We start with an 82-residue minibinder that lays two helices against its target, the holo-[acyl-carrier-protein] synthase of Desulfomonile tiedjei.

The target sequence: MILGIGVDLVPVARMKRVLRSRWADRFVSRVFLPEEIVHCKSAPDPAQSYAARFAAKEAMAKALGTGFTRGVGPGNILVAGSEASRPEIILTGRVSELAKDMQIRSIHVSLSHTQETAAAFVVVETV

The starting binder: SFEALREKLDAVRDAADDIPFFIKDLDQEELGELKEDIFEALSTLEFLKRTGGGKGSEEFSREIKRTEKQLNRNLKIIDELQ

Predicted complex (target, then binder):
Amino acid sequence: MILGIGVDLVPVARMKRVLRSRWADRFVSRVFLPEEIVHCKSAPDPAQSYAARFAAKEAMAKALGTGFTRGVGPGNILVAGSEASRPEIILTGRVSELAKDMQIRSIHVSLSHTQETAAAFVVVETV
Amino acid sequence: SFEALREKLDAVRDAADDIPFFIKDLDQEELGELKEDIFEALSTLEFLKRTGGGKGSEEFSREIKRTEKQLNRNLKIIDELQ
């Protein structure tokens, strides 16, 4: 049974500006795990890779119905895998505990992009 | 020159539009620093209003007003997060 659905769109140009701003280090360290940073930095278009992963985290938070509130933070939502393979979402910390309480059994994620926009779509299923 | 004023307005506008993107990821100290940056940006817009008012277009003035509105919305969000 579908518990929630989330979709998010992230402009690549906006991500690029944020990554060049004086807020970049704070943003990246709070939003992305080291594994994600390594993958994004090595990507052909790092800003697009960061935007796709950020969109997935936002979509996941929307699918939970919380946004980034009640202990749901982007650092606890790992977007694993490469763009060449099927990505997956792995929850940790307080978000993993919330998902267990909500009896989430499956998380589905799909990423897409244009030159200008990264998109993510998340479906969460319960029991 | 007016080109320099336009470039400054464009920079402030882009920064103002980008803030909602990351504002919820900041801690309390960072929100305080951002608030200081927003006040500086508002001061810059006041300078642009005064300096560009005789040389600027109605479009220039409308962009300043829109940018001020966005910065004030950002301040309201910071207050809610603090």

On the binder's first helix, Phe21 and Phe22 settle into a hydrophobic patch that includes the target's Val18, Phe27 and Phe54, while the binder's Asp14 and Asp18 lie by the target's Arg17. From the second helix, Glu30 and Leu34 rest on the target's Trp23, and Glu30 and Asp37 form salt bridges with the target's Arg26 and Arg22, respectively.

All the structures and effects we discuss are computed rather than measured, and real binding may differ. Each trial edits the binder and is compared with the parent, the best design up to that point.

## Trial 1: Asp14Phe

We begin with Asp14Phe, on the first helix, where the aspartate leans against the target's Arg17. With the starting design as the baseline, the edit raises predicted affinity, and the variant becomes the parent.

The pose shifts, and the new ring meets the target's Val18, Ser21 and Trp23. The binder's Phe21 trades the target's Arg14 and Val18 for Val31 and Phe68, while the binder's Asp18 gives up a salt bridge to Arg17 and reaches Phe27. Covering more hydrophobic surface probably pays for the lost charge pair.

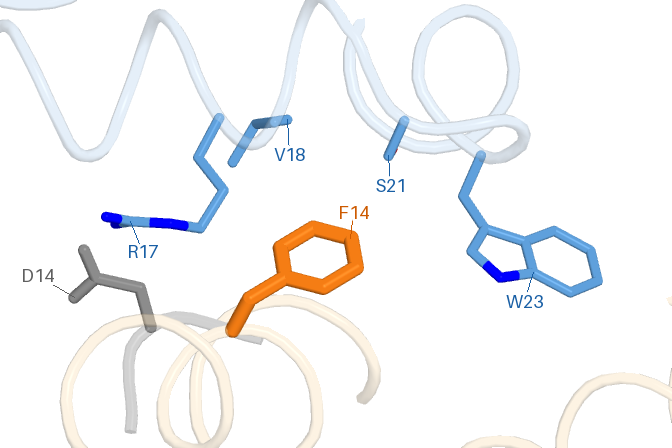
Asp14Phe, with the old binder laid onto the new pose, showing the old side chain in gray, the new one in orange and the target's Arg17, Val18, Ser21 and Trp23 in blue. Dashes in these pictures mark polar contacts in a single prediction; the text goes by what most predictions agree on, which may be fewer bonds.

## Trial 2: Asp17Tyr + Phe21Met + Glu33Ser

Next comes Asp17Tyr + Phe21Met + Glu33Ser. Asp17 grazes the target's Arg14, Phe21 sits among its Phe27, Val31, Phe54, Phe68 and Pro74, and Glu33 rests on its Trp23. The predicted outcome is a complex of about the same stability, so the parent stays.

Tyr17 finds no lasting partner, Met21 keeps the pocket contacts apart from Pro74, and Ser33 stays on Trp23 while hydrogen bonding to the backbone of the target's Arg22. Methionine seems a passable hydrophobic substitute, though gains and losses could be cancelling.

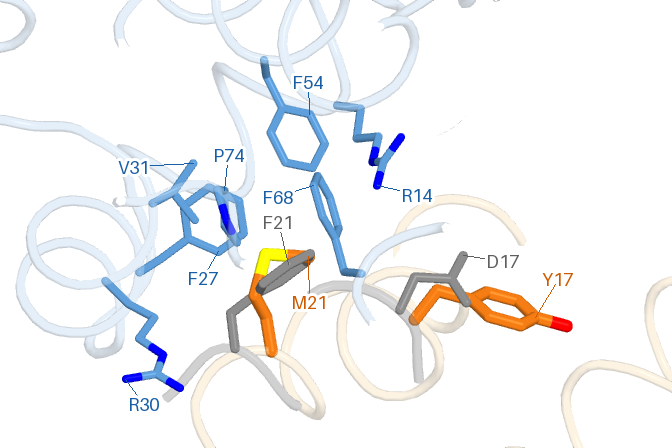
Phe21Met and Asp17Tyr, with the target's Arg14, Phe27, Arg30, Val31, Phe54, Phe68 and Pro74.

## Trial 3: Leu34Ser

Now consider Leu34Ser, on the second helix, where the leucine lies against the target's Trp23. Given this edit, the binder is predicted to bind worse, and we keep the leucine.

Serine hardly reaches the tryptophan. A small polar side chain presumably leaves the broad indole ring less covered, and a new salt bridge from the binder's Glu33 to the target's Arg22 does not make up for it.

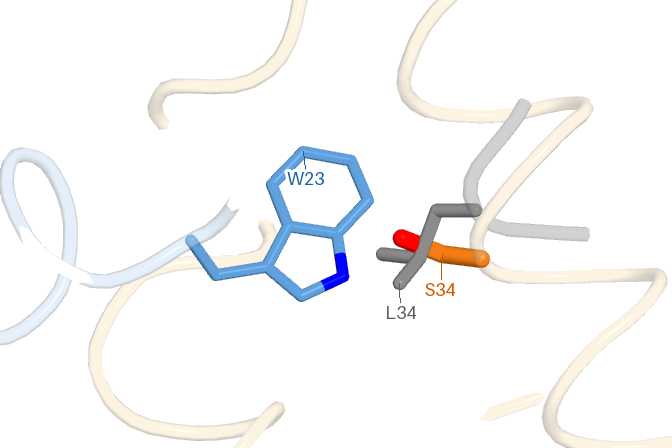
Leu34Ser beside the target's Trp23.

## Trial 4: Asp18Ala + Pro20Ser + Lys55Thr

In Asp18Ala + Pro20Ser + Lys55Thr, only the aspartate has regular contact with the target, pairing with Arg14 and pressing on Val18 and Phe27. With these edits, the binder's predicted hold tightens, and all three go forward.

Ala18 keeps both hydrophobic neighbors, while Ser20 and Thr55 stay off the interface. The binder's Phe14 leaves the target's Ser21 and Trp23 and picks up Val10, and the binder's Asp10 and Ala11 meet the target's Arg14 and Arg17, respectively. Taking a charge off a greasy surface may help, as may removing a proline from a helix, but we cannot divide the credit.

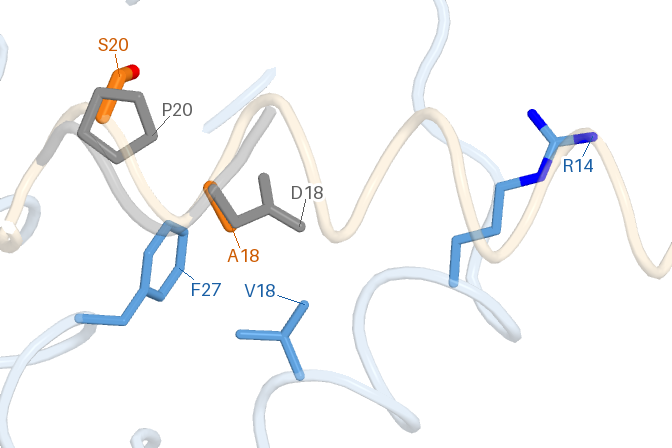
Asp18Ala and Pro20Ser, with the target's Arg14, Val18 and Phe27.

## Trial 5: Asp10Glu + Ala18Val + Phe22Ile

We stay on the first helix for Asp10Glu + Ala18Val + Phe22Ile. Asp10 makes a salt bridge with the target's Arg14, Ala18 touches its Val18 and Phe27, and Phe22 touches its Trp23, Arg26 and Phe27. Carrying these edits, the binder is expected to attach about as firmly, so none is kept.

The valine and isoleucine inherit their predecessors' partners, but Glu10 only brushes Arg14. The binder's Phe14 loses the target's Val10 and Met15, and the binder's Asp17 comes near a like charge, the target's Glu58. The hydrophobic swaps appear tolerable, at least in this combination.

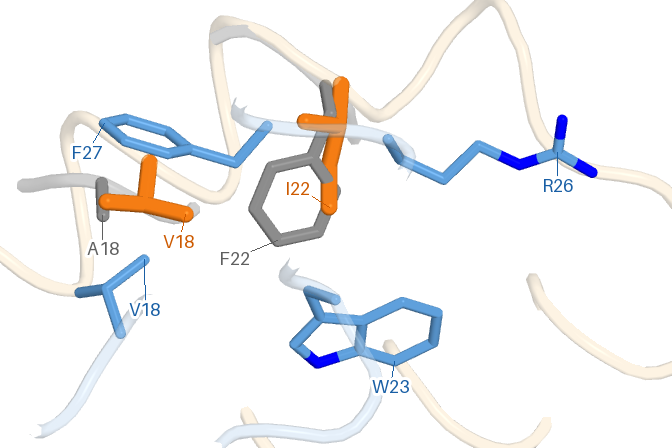
Phe22Ile and Ala18Val, with the target's Val18, Trp23, Arg26 and Phe27.

## Trial 6: Glu7Asp

Glu7Asp shortens an acidic side chain, early in the first helix, that has no consistent contact with the target. For this binder, the edit is predicted to be about neutral, and the parent stands.

Asp7 just skims the target's Arg14. The charge is the same and the contact marginal, which probably explains why so little happens.

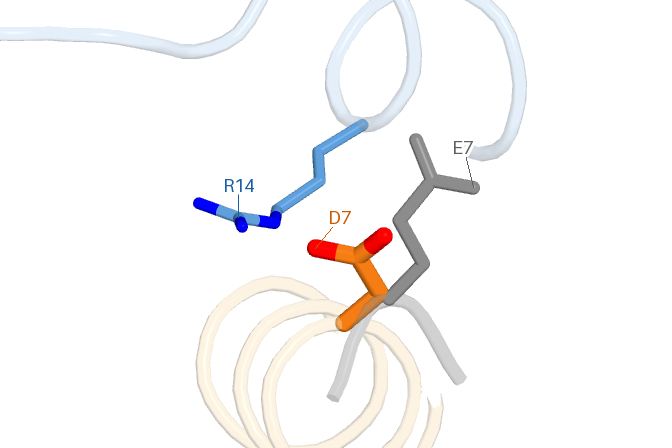
Glu7Asp near the target's Arg14.

## Trial 7: Glu33Leu

Back on the second helix we have Glu33Leu. The glutamate here forms a salt bridge with the target's Arg22 and rests on its Trp23. Against the parent, the edit raises computed affinity, and we carry it forward.

Leucine lies against both residues. Remember that arginine has a hydrocarbon stem beneath its charged tip. Covering that stem and the neighboring indole may be worth more than a salt bridge that competes with water.

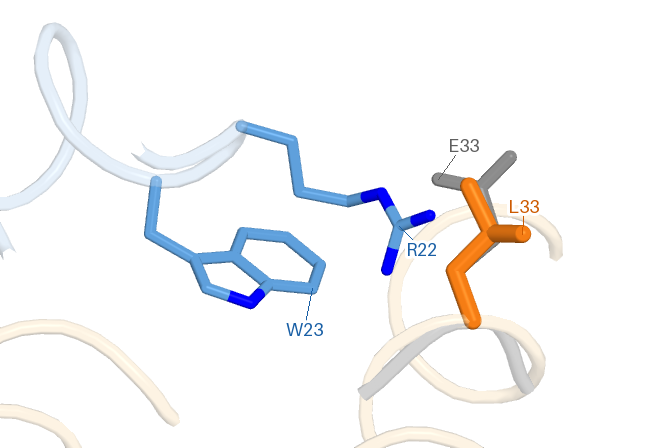
Glu33Leu with the target's Arg22 and Trp23.

## Trial 8: Ala18Gln

Ala18Gln changes the small residue that sits against the target's Val18 and Phe27. The modelled outcome is a less stable complex, so alanine remains.

Glutamine still touches Phe27 but loses the target's Val18. A long polar side chain probably fits this hydrophobic spot poorly. That reading agrees with the earlier combinations, in which replacing aspartate accompanied a gain and valine brought no net cost.

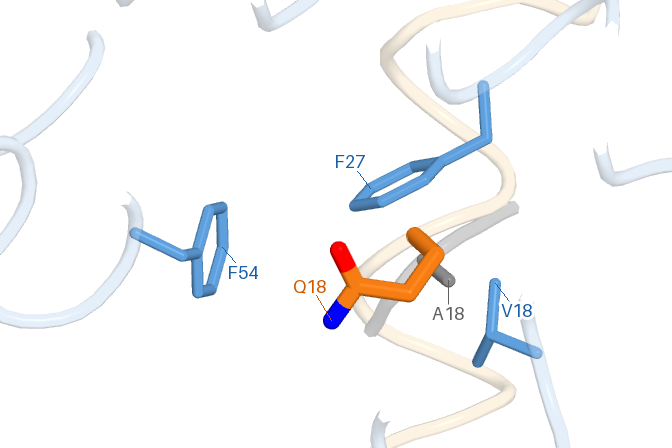
Ala18Gln with the target's Val18, Phe27 and Phe54.

## Trial 9: Ala11Ser

Ala11Ser adds a hydroxyl where the alanine touches the target's Arg17. Given this edit, the binder is predicted to bind much as before, and we stay with the parent.

Serine makes a hydrogen bond to Arg17 in place of the packing contact. Both partners can also bond to water, so the net gain may be negligible.

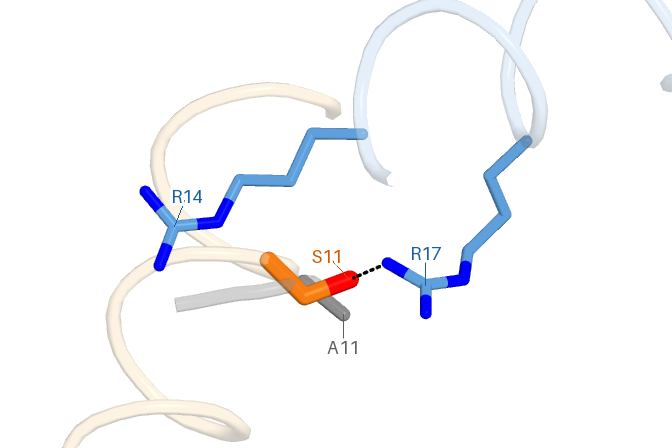
Ala11Ser with the target's Arg14 and Arg17.

## Trial 10: Asp37Trp

Further along the second helix is Asp37Trp. The aspartate makes a salt bridge with the target's Arg22 and a hydrogen bond with its Trp23. With this edit, the predicted hold loosens dramatically, and the variant is dropped.

The binder can no longer be placed reliably, so we have no new contacts to read. Losing the carboxylate's polar interactions is one plausible cause, and the bulk of tryptophan is another.

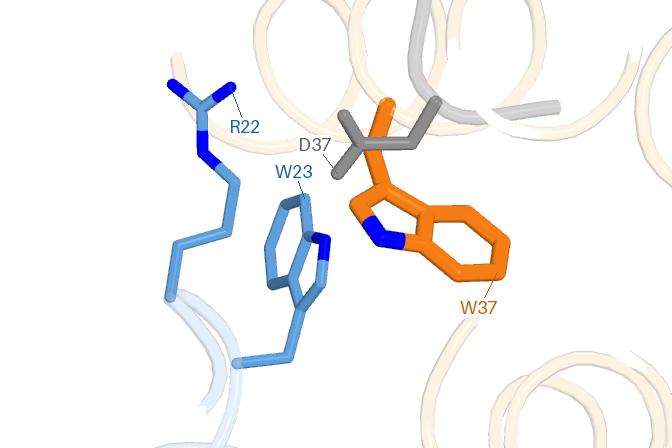
Asp37Trp with the target's Arg22 and Trp23.

## Trial 11: Asp37Ile

Asp37Ile puts a smaller hydrophobic residue in place of that same aspartate, the partner of the target's Arg22 and Trp23. Carrying it, the binder is expected to attach far less firmly, so Asp37 stays.

Again there is no trustworthy pose. Two side chains of quite different size both fare badly, which points to the missing carboxylate more than to bulk alone.

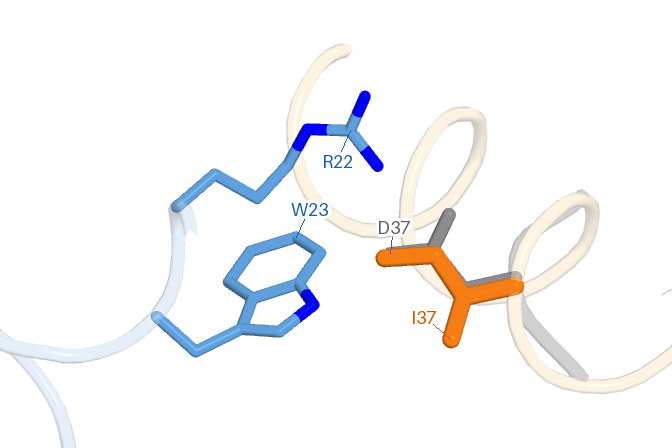
Asp37Ile, laid onto the earlier design's pose, with the target's Arg22 and Trp23.

## Trial 12: Leu33Asn

Leu33Asn replaces the leucine lying across the target's Arg22 and Trp23 with a polar residue of similar size. For this binder, the edit hinders predicted binding, and we keep the leucine.

Asparagine touches both residues and even adds a hydrogen bond to the backbone of Arg22, so the contacts alone don't explain the loss. Since leucine also outdoes glutamate here, the likely preference is for a nonpolar surface.

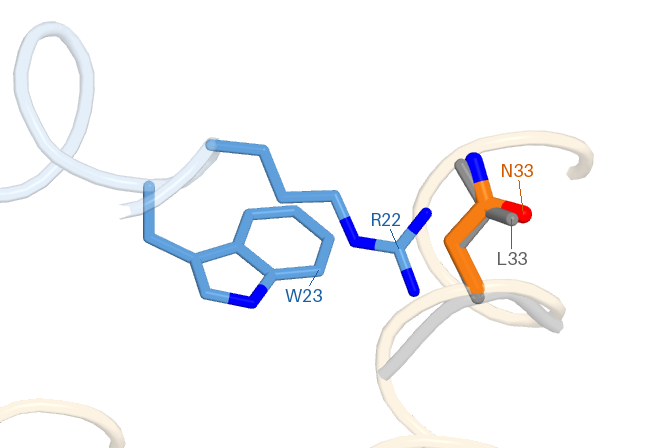
Leu33Asn with the target's Arg22 and Trp23.

## Trial 13: Asp10His

We return to the first helix with Asp10His, where the aspartate lies against the target's Arg14 and forms a salt bridge with it. Relative to the parent, the edit raises predicted affinity, and this variant takes over.

Histidine stays against Arg14 and hydrogen bonds to it. Its flat ring may suit the arginine's flat guanidinium group while costing less to pull out of water than a carboxylate does.

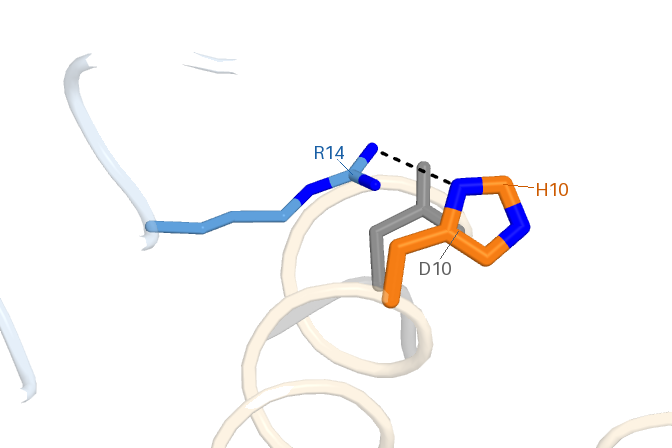
Asp10His beside the target's Arg14.

## Trial 14: Glu7Asp

Glu7Asp comes up again in a new setting, because Glu7 now has a salt bridge with the target's Arg14. The computed outcome is an essentially unchanged complex, and the glutamate is retained.

Aspartate makes the same bridge, although the binder's Ala11 loses touch with the target's Arg17. The flexible arginine can apparently accommodate either length of acid.

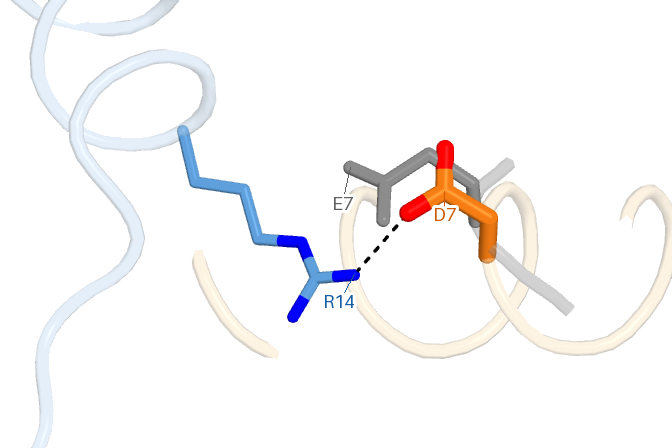
Glu7Asp with the target's Arg14.

## Trial 15: Glu30Phe + Leu33Val + Leu34Ile

Glu30Phe + Leu33Val + Leu34Ile changes a cluster of residues that all touch the target's Trp23. Glu30 also pairs with the target's Arg26, and Leu33 contacts its Arg22. Given these edits, the binder is predicted to bind far worse, and all three are discarded.

No dependable pose emerges. Phenylalanine cannot make the salt bridge, and valine and isoleucine branch close to the backbone, which changes their fit and suits a helix less well than leucine. Any of these could contribute.

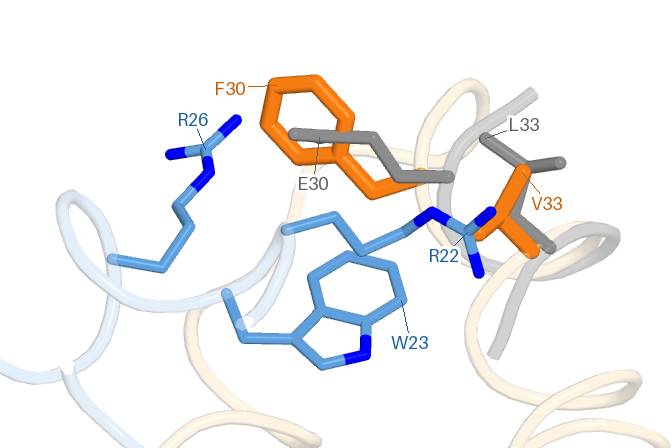
Glu30Phe and Leu33Val, laid onto the earlier design's pose, with the target's Arg22, Trp23 and Arg26.

## Trial 16: Phe39Asn

Phe39Asn alters a second-helix residue that has no regular partner on the target. With this edit, the modelled hold is about the same, so the parent stays.

Asparagine makes no lasting contact either, and the position probably lies too far from the interface to matter much.

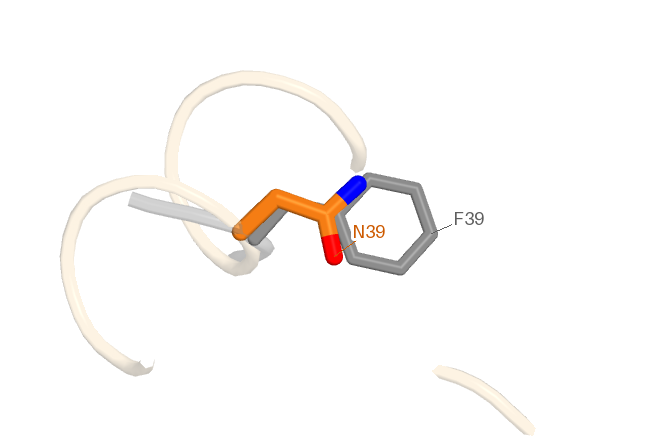
Phe39Asn, with no target residue close enough to be drawn.

## The best design and its lessons

The best design overall comes from trial 13 and carries Asp10His + Asp14Phe + Asp18Ala + Pro20Ser + Glu33Leu + Lys55Thr. It is predicted to bind far better than the start, with a confidently modelled interface.

Its sequence: SFEALREKLHAVRFAADAISFFIKDLDQEELGLLKEDIFEALSTLEFLKRTGGGTGSEEFSREIKRTEKQLNRNLKIIDELQ

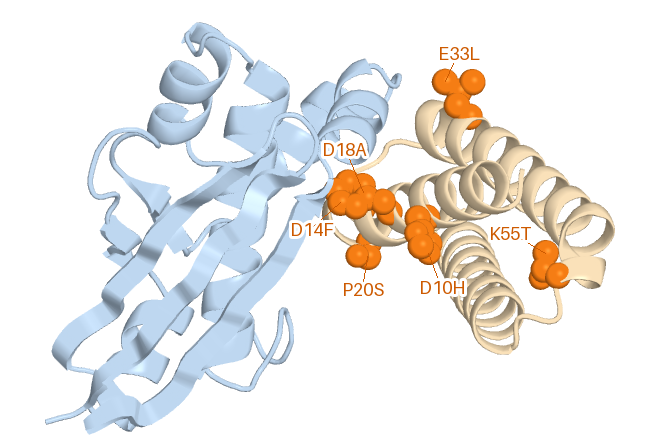
The whole final complex, with the target in pale blue, the binder in pale orange and the side chains that differ from the start as orange spheres.

So what does this target want? The predictions favor a hydrophobic face on the binder's first helix. Phe14 covers the target's Val10, Met15, Val18 and Phe54, Phe21 fills the pocket from Phe27 to Pro74, and Phe22 reaches Trp23 and Phe27. Among these rings, binder position 18 does best with a small nonpolar side chain. On the second helix, the predictions favor leucines at 33 and 34 against the target's Trp23.

Around that core, the target presents arginines. The binder meets Arg14 with an acid at 7 and histidine at 10, Arg30 with Asp25, Arg26 with Glu30, and Arg22 with Asp37. These pairings seem unequal in value: the acids at 10 and 33 are better replaced, whereas both replacements of Asp37 are very costly.

The predictions argue against polar residues at binder positions 18, 33 and 34, against hydrophobic ones at 37, and against changing 30, 33 and 34 together to phenylalanine, valine and isoleucine. Above all, they favor keeping the target's hydrophobic patch and Trp23 covered, with Asp37 in place beside them.